Client: The target is an ABM domain-containing protein from Bacillota, and the binder is a nanobody.

Target: MFVRVVTFKSKEGKEERVRKLGRETLVPINKEAGSVQVYFLEPHADNDSFGVVSVWKEHETLETMKNSERYRALIQGLAPLVGSLTDTVYVSE

Starting nanobody: EVQLVESGGGLVQPGRSLTLSCAASGFTFDNGYTGWYRQAPGKQRELVAAIWGTLTFYADSVKGRFTISRDNAKNSIYLQMNSLRPEDTALYYCARYKDDKDDDDELYWGQGTQVTVSS

Folding the sequences together gives this model.
């Protein structure tokens, strides 16, 4: 299994737009692309990051989603709302 | 004041390589979303490549030929362009979303560097 952990911090005042994008678009795009399990992570405290955790059976399926037009459009919509982003892929047995 | 300065453009033959550089002042690239765009005569400006943290994105037309990278120590991003084609001829810009509160959907643009691929 491949586990992708993405974290990103919302710009001040953009938190609700980020929440909406996460729940309505980030989760569905991963599920529809074939992710086994997807979690949208919301910050517990002020200044904590948002995130997406997704589980994939095959790395190629994840890479195909990341190269899709839909994913690029989504990321372009997310980019003005957040500052930094971290994206790490782990292997899990 | 935010400034973006592109360099490295020029005239090259098809199949050759160029490296473009974009140096920033007034902000840090760090893990923020930053990209290379290009505009050919008579066409709209298009995204070529972008980098955001460790994520990279490429236009289909350049995928496998171009590589974007960031050097945080030099506060710069780069575009390595291999196997250049005449259709890559354009004015290349680096761009970064504005940090100010007045218009957070707008980009800061550099002045551009010309890339011409011709015999």
């Amino acid at each position: 299994m491949f586990v992708r952990v993405v974290t990103f911090k919302s710009k001040e005042g953009k938190e609700e737009r980020v929440r909406k994008l996460g729940r309505e678009t980030l989760v569905p795009i991963n599920k529809e692309a074939g992710s086994v399990q997807v979690y949208f992570l919301e910050p517990h405290a002020d200044n904590d990051s948002f995130g997406v955790v997704s589980v994939w059976k095959e790395h190629e399926t994840l890479e195909t989603m990341k190269n899709s037009e839909r994913y690029r459009a989504l990321i372009q919509g997310l980019a003005p709302l957040v500052g930094s982003l971290t994206d790490t892929v782990y292997v899990s047995e | 004041e935010v400034q973006l300065v592109e360099s490295g453009g020029g005239l090259v033959q098809p199949g050759r390589s160029l490296t473009l550089s974009c140096a920033a002042s007034g902000f840090t690239f760090d893990n923020g979303y930053t990209g290379w765009y290009r505009q050919a005569p008579g066409k709209q400006r298009e995204l070529v490549a972008a980098i955001w943290g460790t994520l990279t994105f490429y236009a289909d037309s350049v995928k496998g030929r171009f590589t974007i990278s960031r050097d945080n120590a030099k506060n710069s991003i780069y575009l390595q362009m291999n196997s250049l084609r005449p259709e890559d001829t354009a004015l290349y810009y680096c761009a970064r979303y504005k940090d100010d509160k007045d218009d957070d959907d707008e980009l800061y643009w550099g002045q551009g560097t010309q890339v011409t691929v011709s015999s």

Where do they meet?

Consultant: The site spans a target helix, around Tyr71 to Pro80, and the neighboring strand from Gly83 to Asp87. All structures and outcomes here are computed, not measured. Numbering is sequential along each chain, without an antibody scheme. Each trial mutates the best nanobody so far, called the reference, and is compared with it.

Client: Trial 1 makes Asn31Leu and Gly32Ala in CDR1. Asn31 rests on target Ser84, and Gly32 grazes target Gly83. What happens?

Consultant: The pair is predicted to be deleterious. No reliable binding arrangement emerges, so contacts cannot show which mutation is responsible.

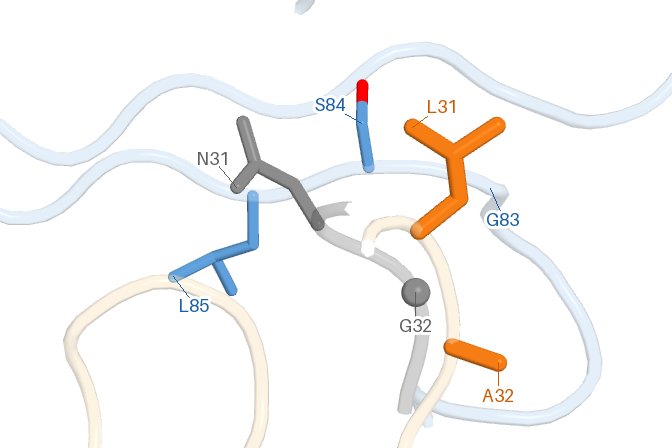
Asn31Leu and Gly32Ala near target Gly83 and Ser84, with old side chains gray, new ones orange and target residues blue. Only one of the repeated predictions is pictured each time, with dashes for its possible hydrogen bonds; the description keeps to bonds found in a majority of the models.

Client: Trial 2 pairs Asn31His with Gly53Ser, replacing a CDR2 glycine that brushes target Leu85.

Consultant: This is predicted to be neutral. His31 keeps the contact with target Ser84, Ser53 hydrogen-bonds to the backbone of target Leu85, and binder Tyr33 bonds to target Gln76. The new bonds may merely repay the cost of displacing water.

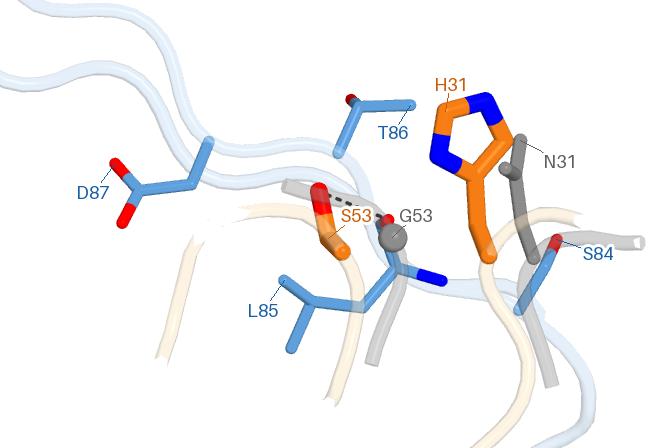
Asn31His and Gly53Ser beside target Ser84 and Leu85.

Client: Trial 3 combines Tyr33Arg and Gly53Arg. Tyr33, in CDR1, lies against target Ala79.

Consultant: The calculation strongly disfavors them, and the binder's placement becomes uncertain. Two long, charged side chains probably suit this largely nonpolar patch poorly.

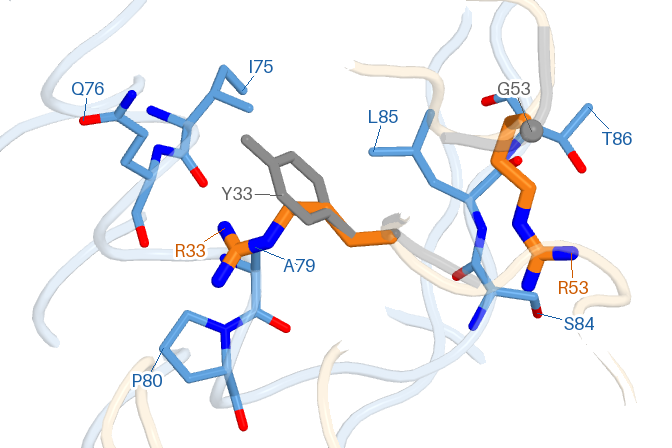
Tyr33Arg and Gly53Arg, overlaid on the reference's pose, near target Ala79 and Leu85.

Client: What about trial 4, Tyr33Thr with Tyr97Ile? Both tyrosines touch target Ala79, and Tyr97, in CDR3, also covers target Pro80.

Consultant: They are predicted to diminish binding. There is no dependable pose, but smaller side chains may leave that end of the helix poorly covered.

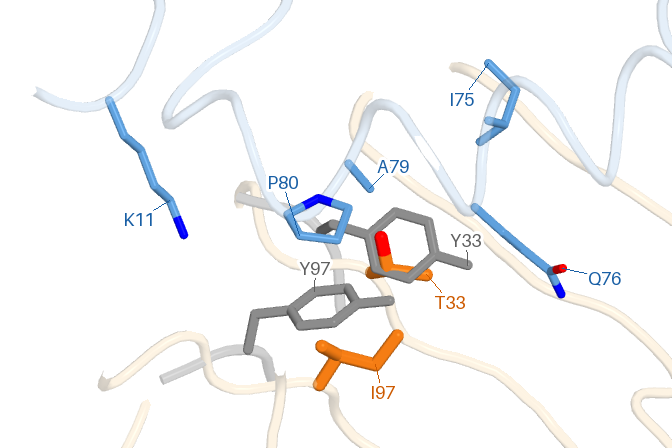
Tyr33Thr and Tyr97Ile near target Ala79 and Pro80.

Client: Trial 5 is Tyr33Phe alone, removing the hydroxyl from the ring on target Ala79.

Consultant: It comes out level in the prediction. Phe33 touches target Ile75 and Ala79, while binder Leu47 reaches target Gln76. The hydroxyl appears dispensable.

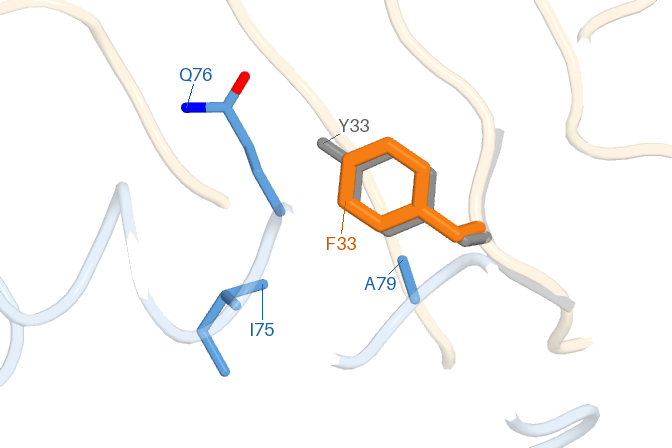
Tyr33Phe beside target Ile75, Gln76 and Ala79.

Client: Trial 6 makes Asn31Gln and Tyr33His, at the contacts with target Ser84 and Ala79.

Consultant: These are expected to reduce affinity, and no convincing complex results. Histidine's smaller, more polar ring may be a poor substitute, though its effect is not isolated.

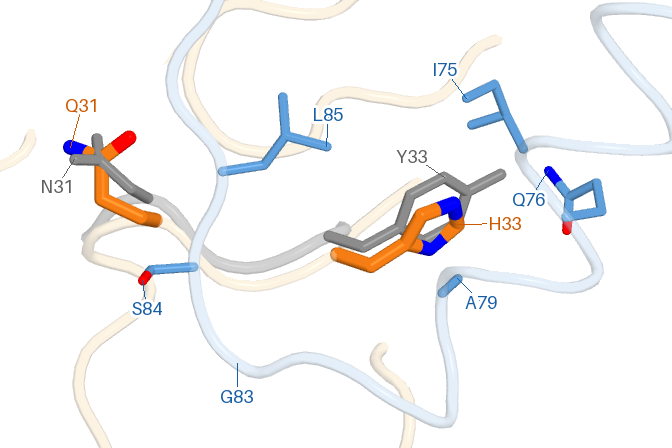
Tyr33His and Asn31Gln near target Ala79 and Ser84.

Client: Trial 7 joins Asn31Asp with Phe57Ile. In CDR2, Phe57 leans on target Tyr71 and Ile75.

Consultant: The pair is predicted to boost binding greatly and becomes the reference. Asp31 has no lasting contact, Ile57 meets target Tyr71, Arg72 and Ile75, and binder Leu47 gains target Gln76. A compact, branched side chain may fit the helix better, but either mutation could contribute.

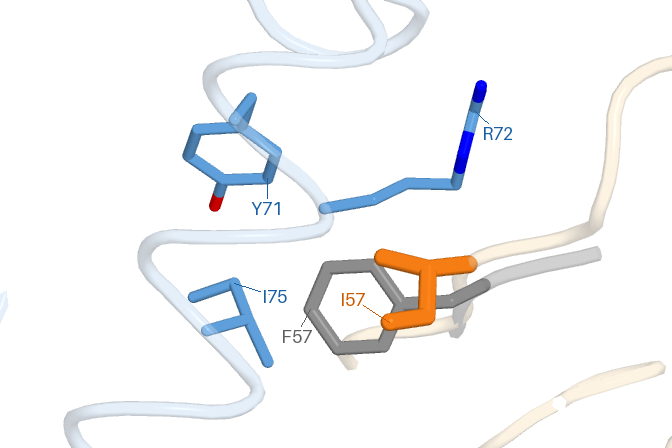
Phe57Ile against target Tyr71, Arg72 and Ile75.

Client: Trial 8 makes Tyr33Asn, over target Ala79, and Leu55Tyr. Leu55, in CDR2, nestles among target Tyr71, Ile75 and Leu85.

Consultant: This comes out far behind in the prediction, without a trustworthy pose. Losing one ring and crowding the leucine's space with another could both hurt.

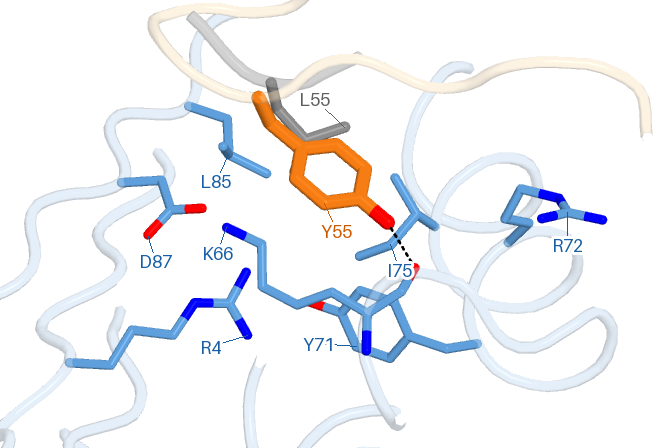
Leu55Tyr near target Tyr71, Ile75 and Leu85.

Client: Trial 9 is Tyr58Asp in CDR2, where the backbone hydrogen-bonds to target Arg72.

Consultant: The predicted effect is neutral. That bond survives, presumably because it needs no particular side chain. Binder Asp103 gains salt bridges to target Lys14 and Arg17, while other contacts lapse, including binder Leu55 with target Tyr71.

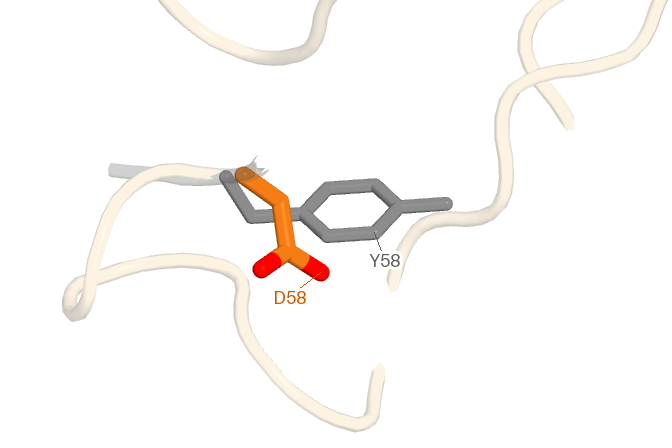
Tyr58Asp, with no target residue close enough to draw.

Client: Trial 10 changes CDR3 with Tyr97Lys and Asp105Tyr. Tyr97 covers target Ala79 and Pro80, and Asp105 forms a salt bridge with target Arg17.

Consultant: Affinity is expected to fall sharply. The binding geometry is unresolved, but giving up both ring packing and a charge pair is a plausible cause.

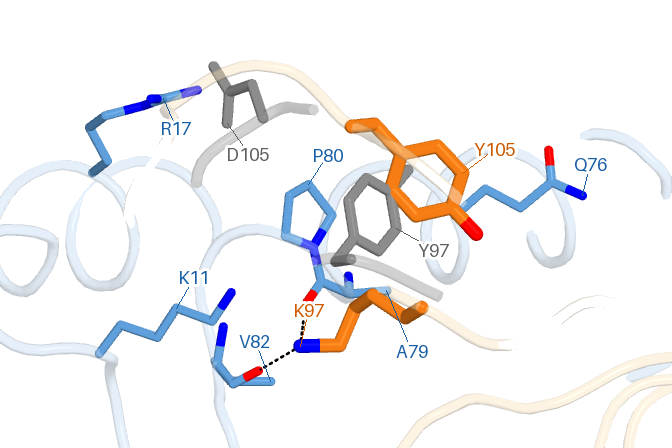
Tyr97Lys and Asp105Tyr near target Arg17, Ala79 and Pro80.

Client: Trial 11 makes Ile57Asp and Lys98Glu. Ile57 touches target Tyr71, Arg72 and Ile75, while Lys98, in CDR3, has a backbone hydrogen bond to target Lys11.

Consultant: They are predicted to be strongly deleterious. Asp57 forms a salt bridge with target Arg72 but leaves the other two helix residues, and Glu98 holds no stable contact. The charge pair apparently cannot make up for the losses.

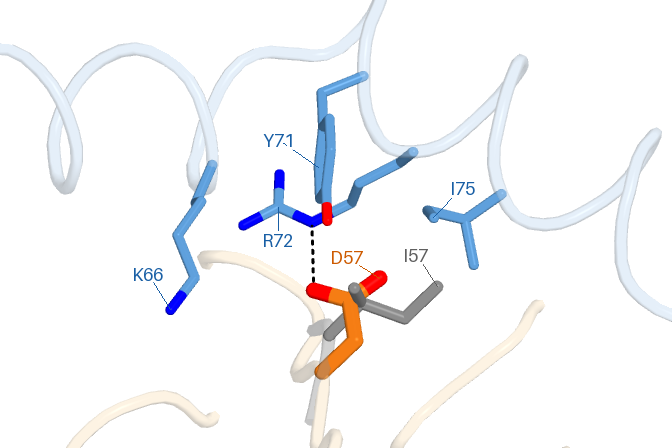
Ile57Asp beside target Tyr71, Arg72 and Ile75.

Client: And trial 12, Leu55Trp alone, amid target Tyr71, Ile75 and Leu85?

Consultant: It is heavily disfavored by the calculation. Trp55 reaches target Val6, Ile75 and Leu85 and hydrogen-bonds to target Asp87, but both it and binder Ile57 lose target Tyr71. The bulky ring probably disturbs the fit against the helix.

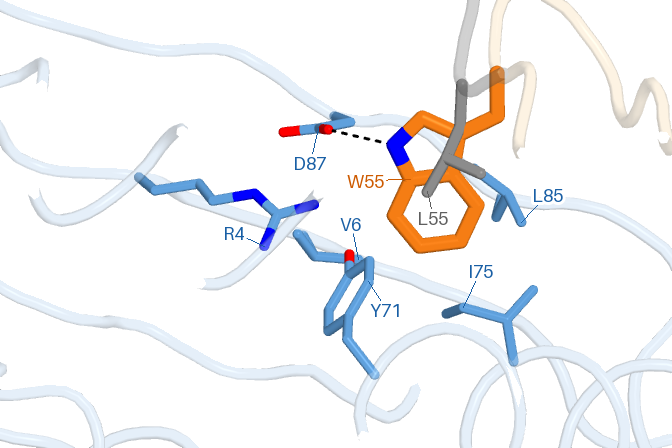
Leu55Trp among target Val6, Tyr71, Ile75, Leu85 and Asp87.

Client: Trial 13 puts Leu55Phe in that same spot and adds Tyr97His, over target Ala79 and Pro80.

Consultant: Binding is predicted to diminish greatly, with no well-defined complex. A ring at position 55 may again be too bulky, although His97 could share the blame.

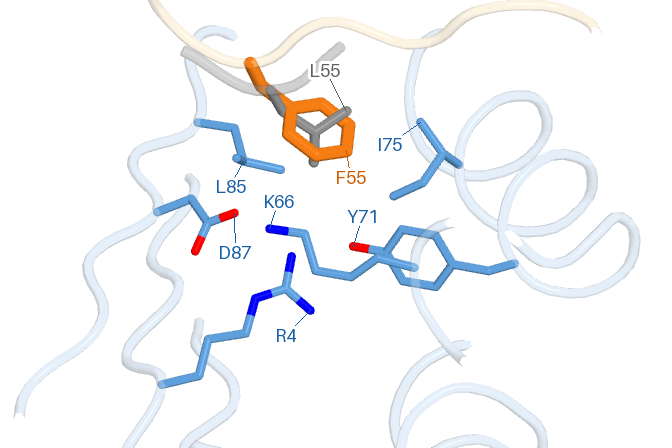
Leu55Phe near target Tyr71, Ile75 and Leu85.

Client: Trial 14 instead pairs Tyr97His with Tyr58Asn, at the backbone link to target Arg72.

Consultant: This falls behind in the prediction. Asn58 keeps the link, while His97 retains target Pro80 but loses target Ala79. Reduced coverage by the smaller ring is a likely contributor.

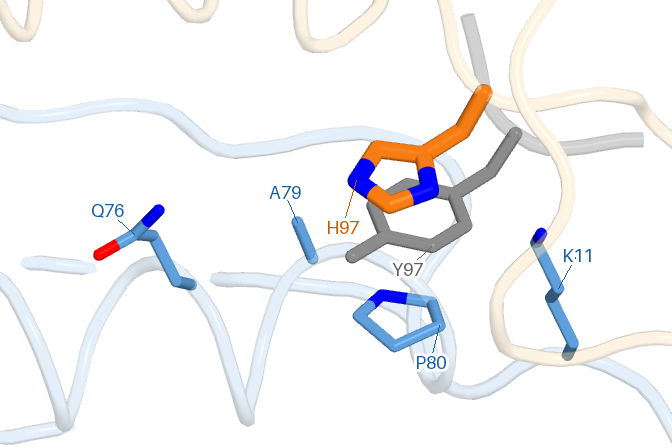
Tyr97His beside target Ala79 and Pro80.

Client: Trial 15 is Gly53Leu, enlarging the residue that skims target Leu85.

Consultant: It is expected to reduce affinity. Leu53 presses on target Ser84 and Leu85, but binder Leu55 loses target Tyr71 and Ile75. Added bulk at the strand seems to cost packing at the helix.

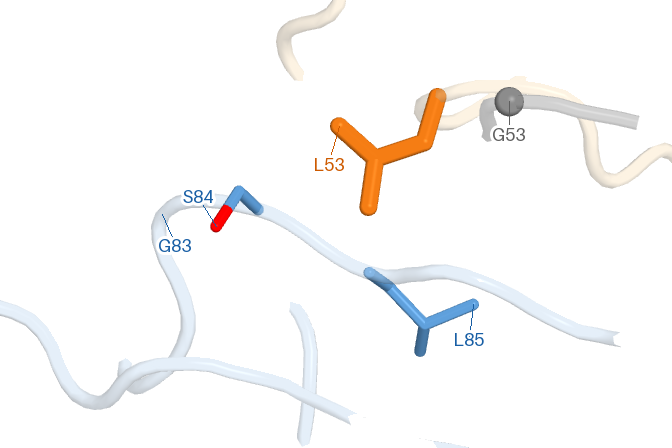
Gly53Leu against target Gly83, Ser84 and Leu85.

Client: Trial 16, Asp105Glu, lengthens the side chain paired with target Arg17.

Consultant: The mutation is predicted to be beneficial and joins the reference. Glu105 forms salt bridges with target Lys14 and Arg17 and rests against target Lys14 and Pro80. The extra methylene probably lets the acid reach both positive charges.

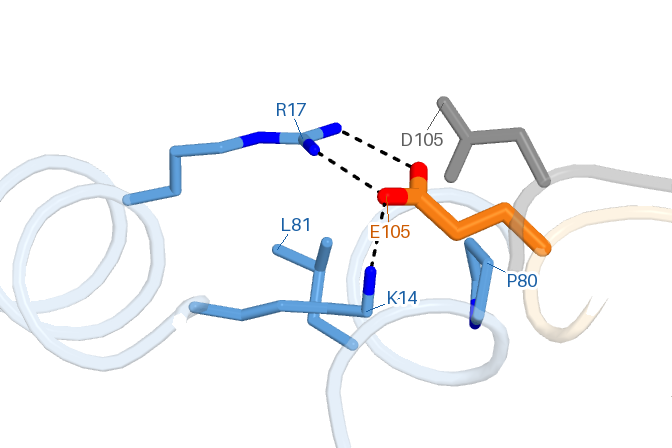
Asp105Glu near target Lys14, Arg17 and Pro80.

Client: Trial 17 replaces that bridging residue through Glu105Val and adds Ala59Asn in CDR2, where Ala59 lightly touches target Arg72.

Consultant: The calculation disfavors this pair. Asn59 remains marginal, and Val105 only grazes target Pro80. Losing the salt bridges is the likeliest explanation.

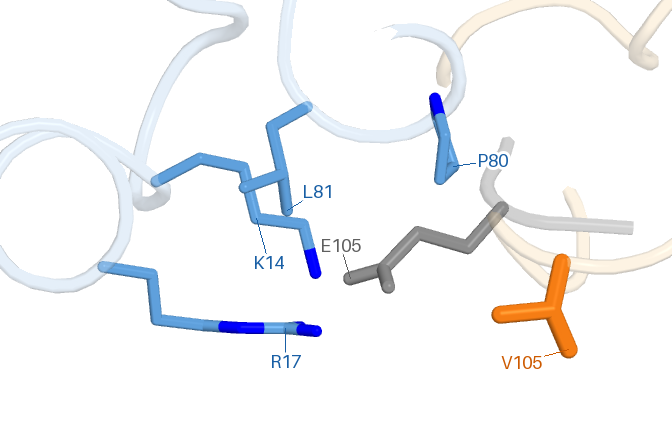
Glu105Val near target Lys14, Arg17 and Pro80.

Client: Trial 18 makes Trp52Leu and Lys98Asp. Trp52, in CDR2, spreads across target Ile75, Leu78, Ala79, Val82 and Leu85, while Lys98 now has no persistent contact.

Consultant: Together they are expected to enhance affinity, and both are kept. Leu52 touches only target Val82 and Leu85, and Asp98 has no steady partner. However, binder Thr54 gains a backbone-to-backbone hydrogen bond with target Leu85, and binder Asp99 gains a salt bridge with target Lys11. Leucine may let CDR2 settle against the strand, and a more acidic CDR3 may suit the nearby lysines, but their contributions cannot be separated.

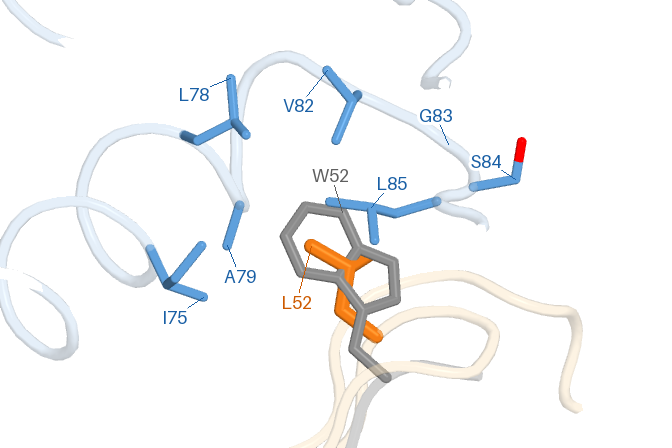
Trp52Leu among target Ile75, Ala79, Val82 and Leu85.

Client: Which design ranks best overall?

Consultant: The one carrying Asn31Asp, Trp52Leu, Phe57Ile, Lys98Asp and Asp105Glu. It comes out far ahead of the start in the prediction, with a confidently modelled interface.

Final nanobody: EVQLVESGGGLVQPGRSLTLSCAASGFTFDDGYTGWYRQAPGKQRELVAAILGTLTIYADSVKGRFTISRDNAKNSIYLQMNSLRPEDTALYYCARYDDDKDDDEELYWGQGTQVTVSS

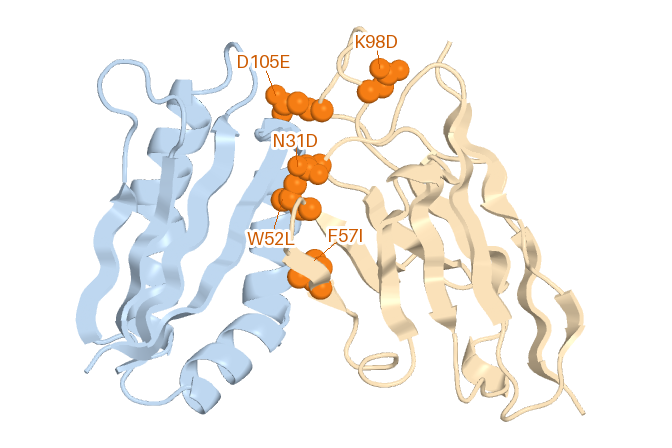
The final complex, with the target pale blue, the binder pale orange and side chains that differ from the start as orange spheres.

Client: What does this target want from a binder?

Consultant: The predictions favor medium-sized aliphatic side chains at binder positions 52, 55 and 57, covering target Ile75, Val82 and Leu85. Binder Gly32 and Thr54 make backbone hydrogen bonds to the target strand, and position 53 is best kept small. Around target Ala79 and Pro80, the preference is for tyrosine or phenylalanine at binder position 33 and tyrosine at 97. Acidic binder residues meet the positive rim: Asp60 pairs with target Arg72, Asp99 with target Lys11, Asp104 with target Lys14, and Glu105 with target Lys14 and Arg17.

The calculations argue against rings at binder position 55, bulk at 53, charge at 57, smaller or charged replacements at 33 and 97, and removing the acid at 105, although several of these lessons rest on paired mutations.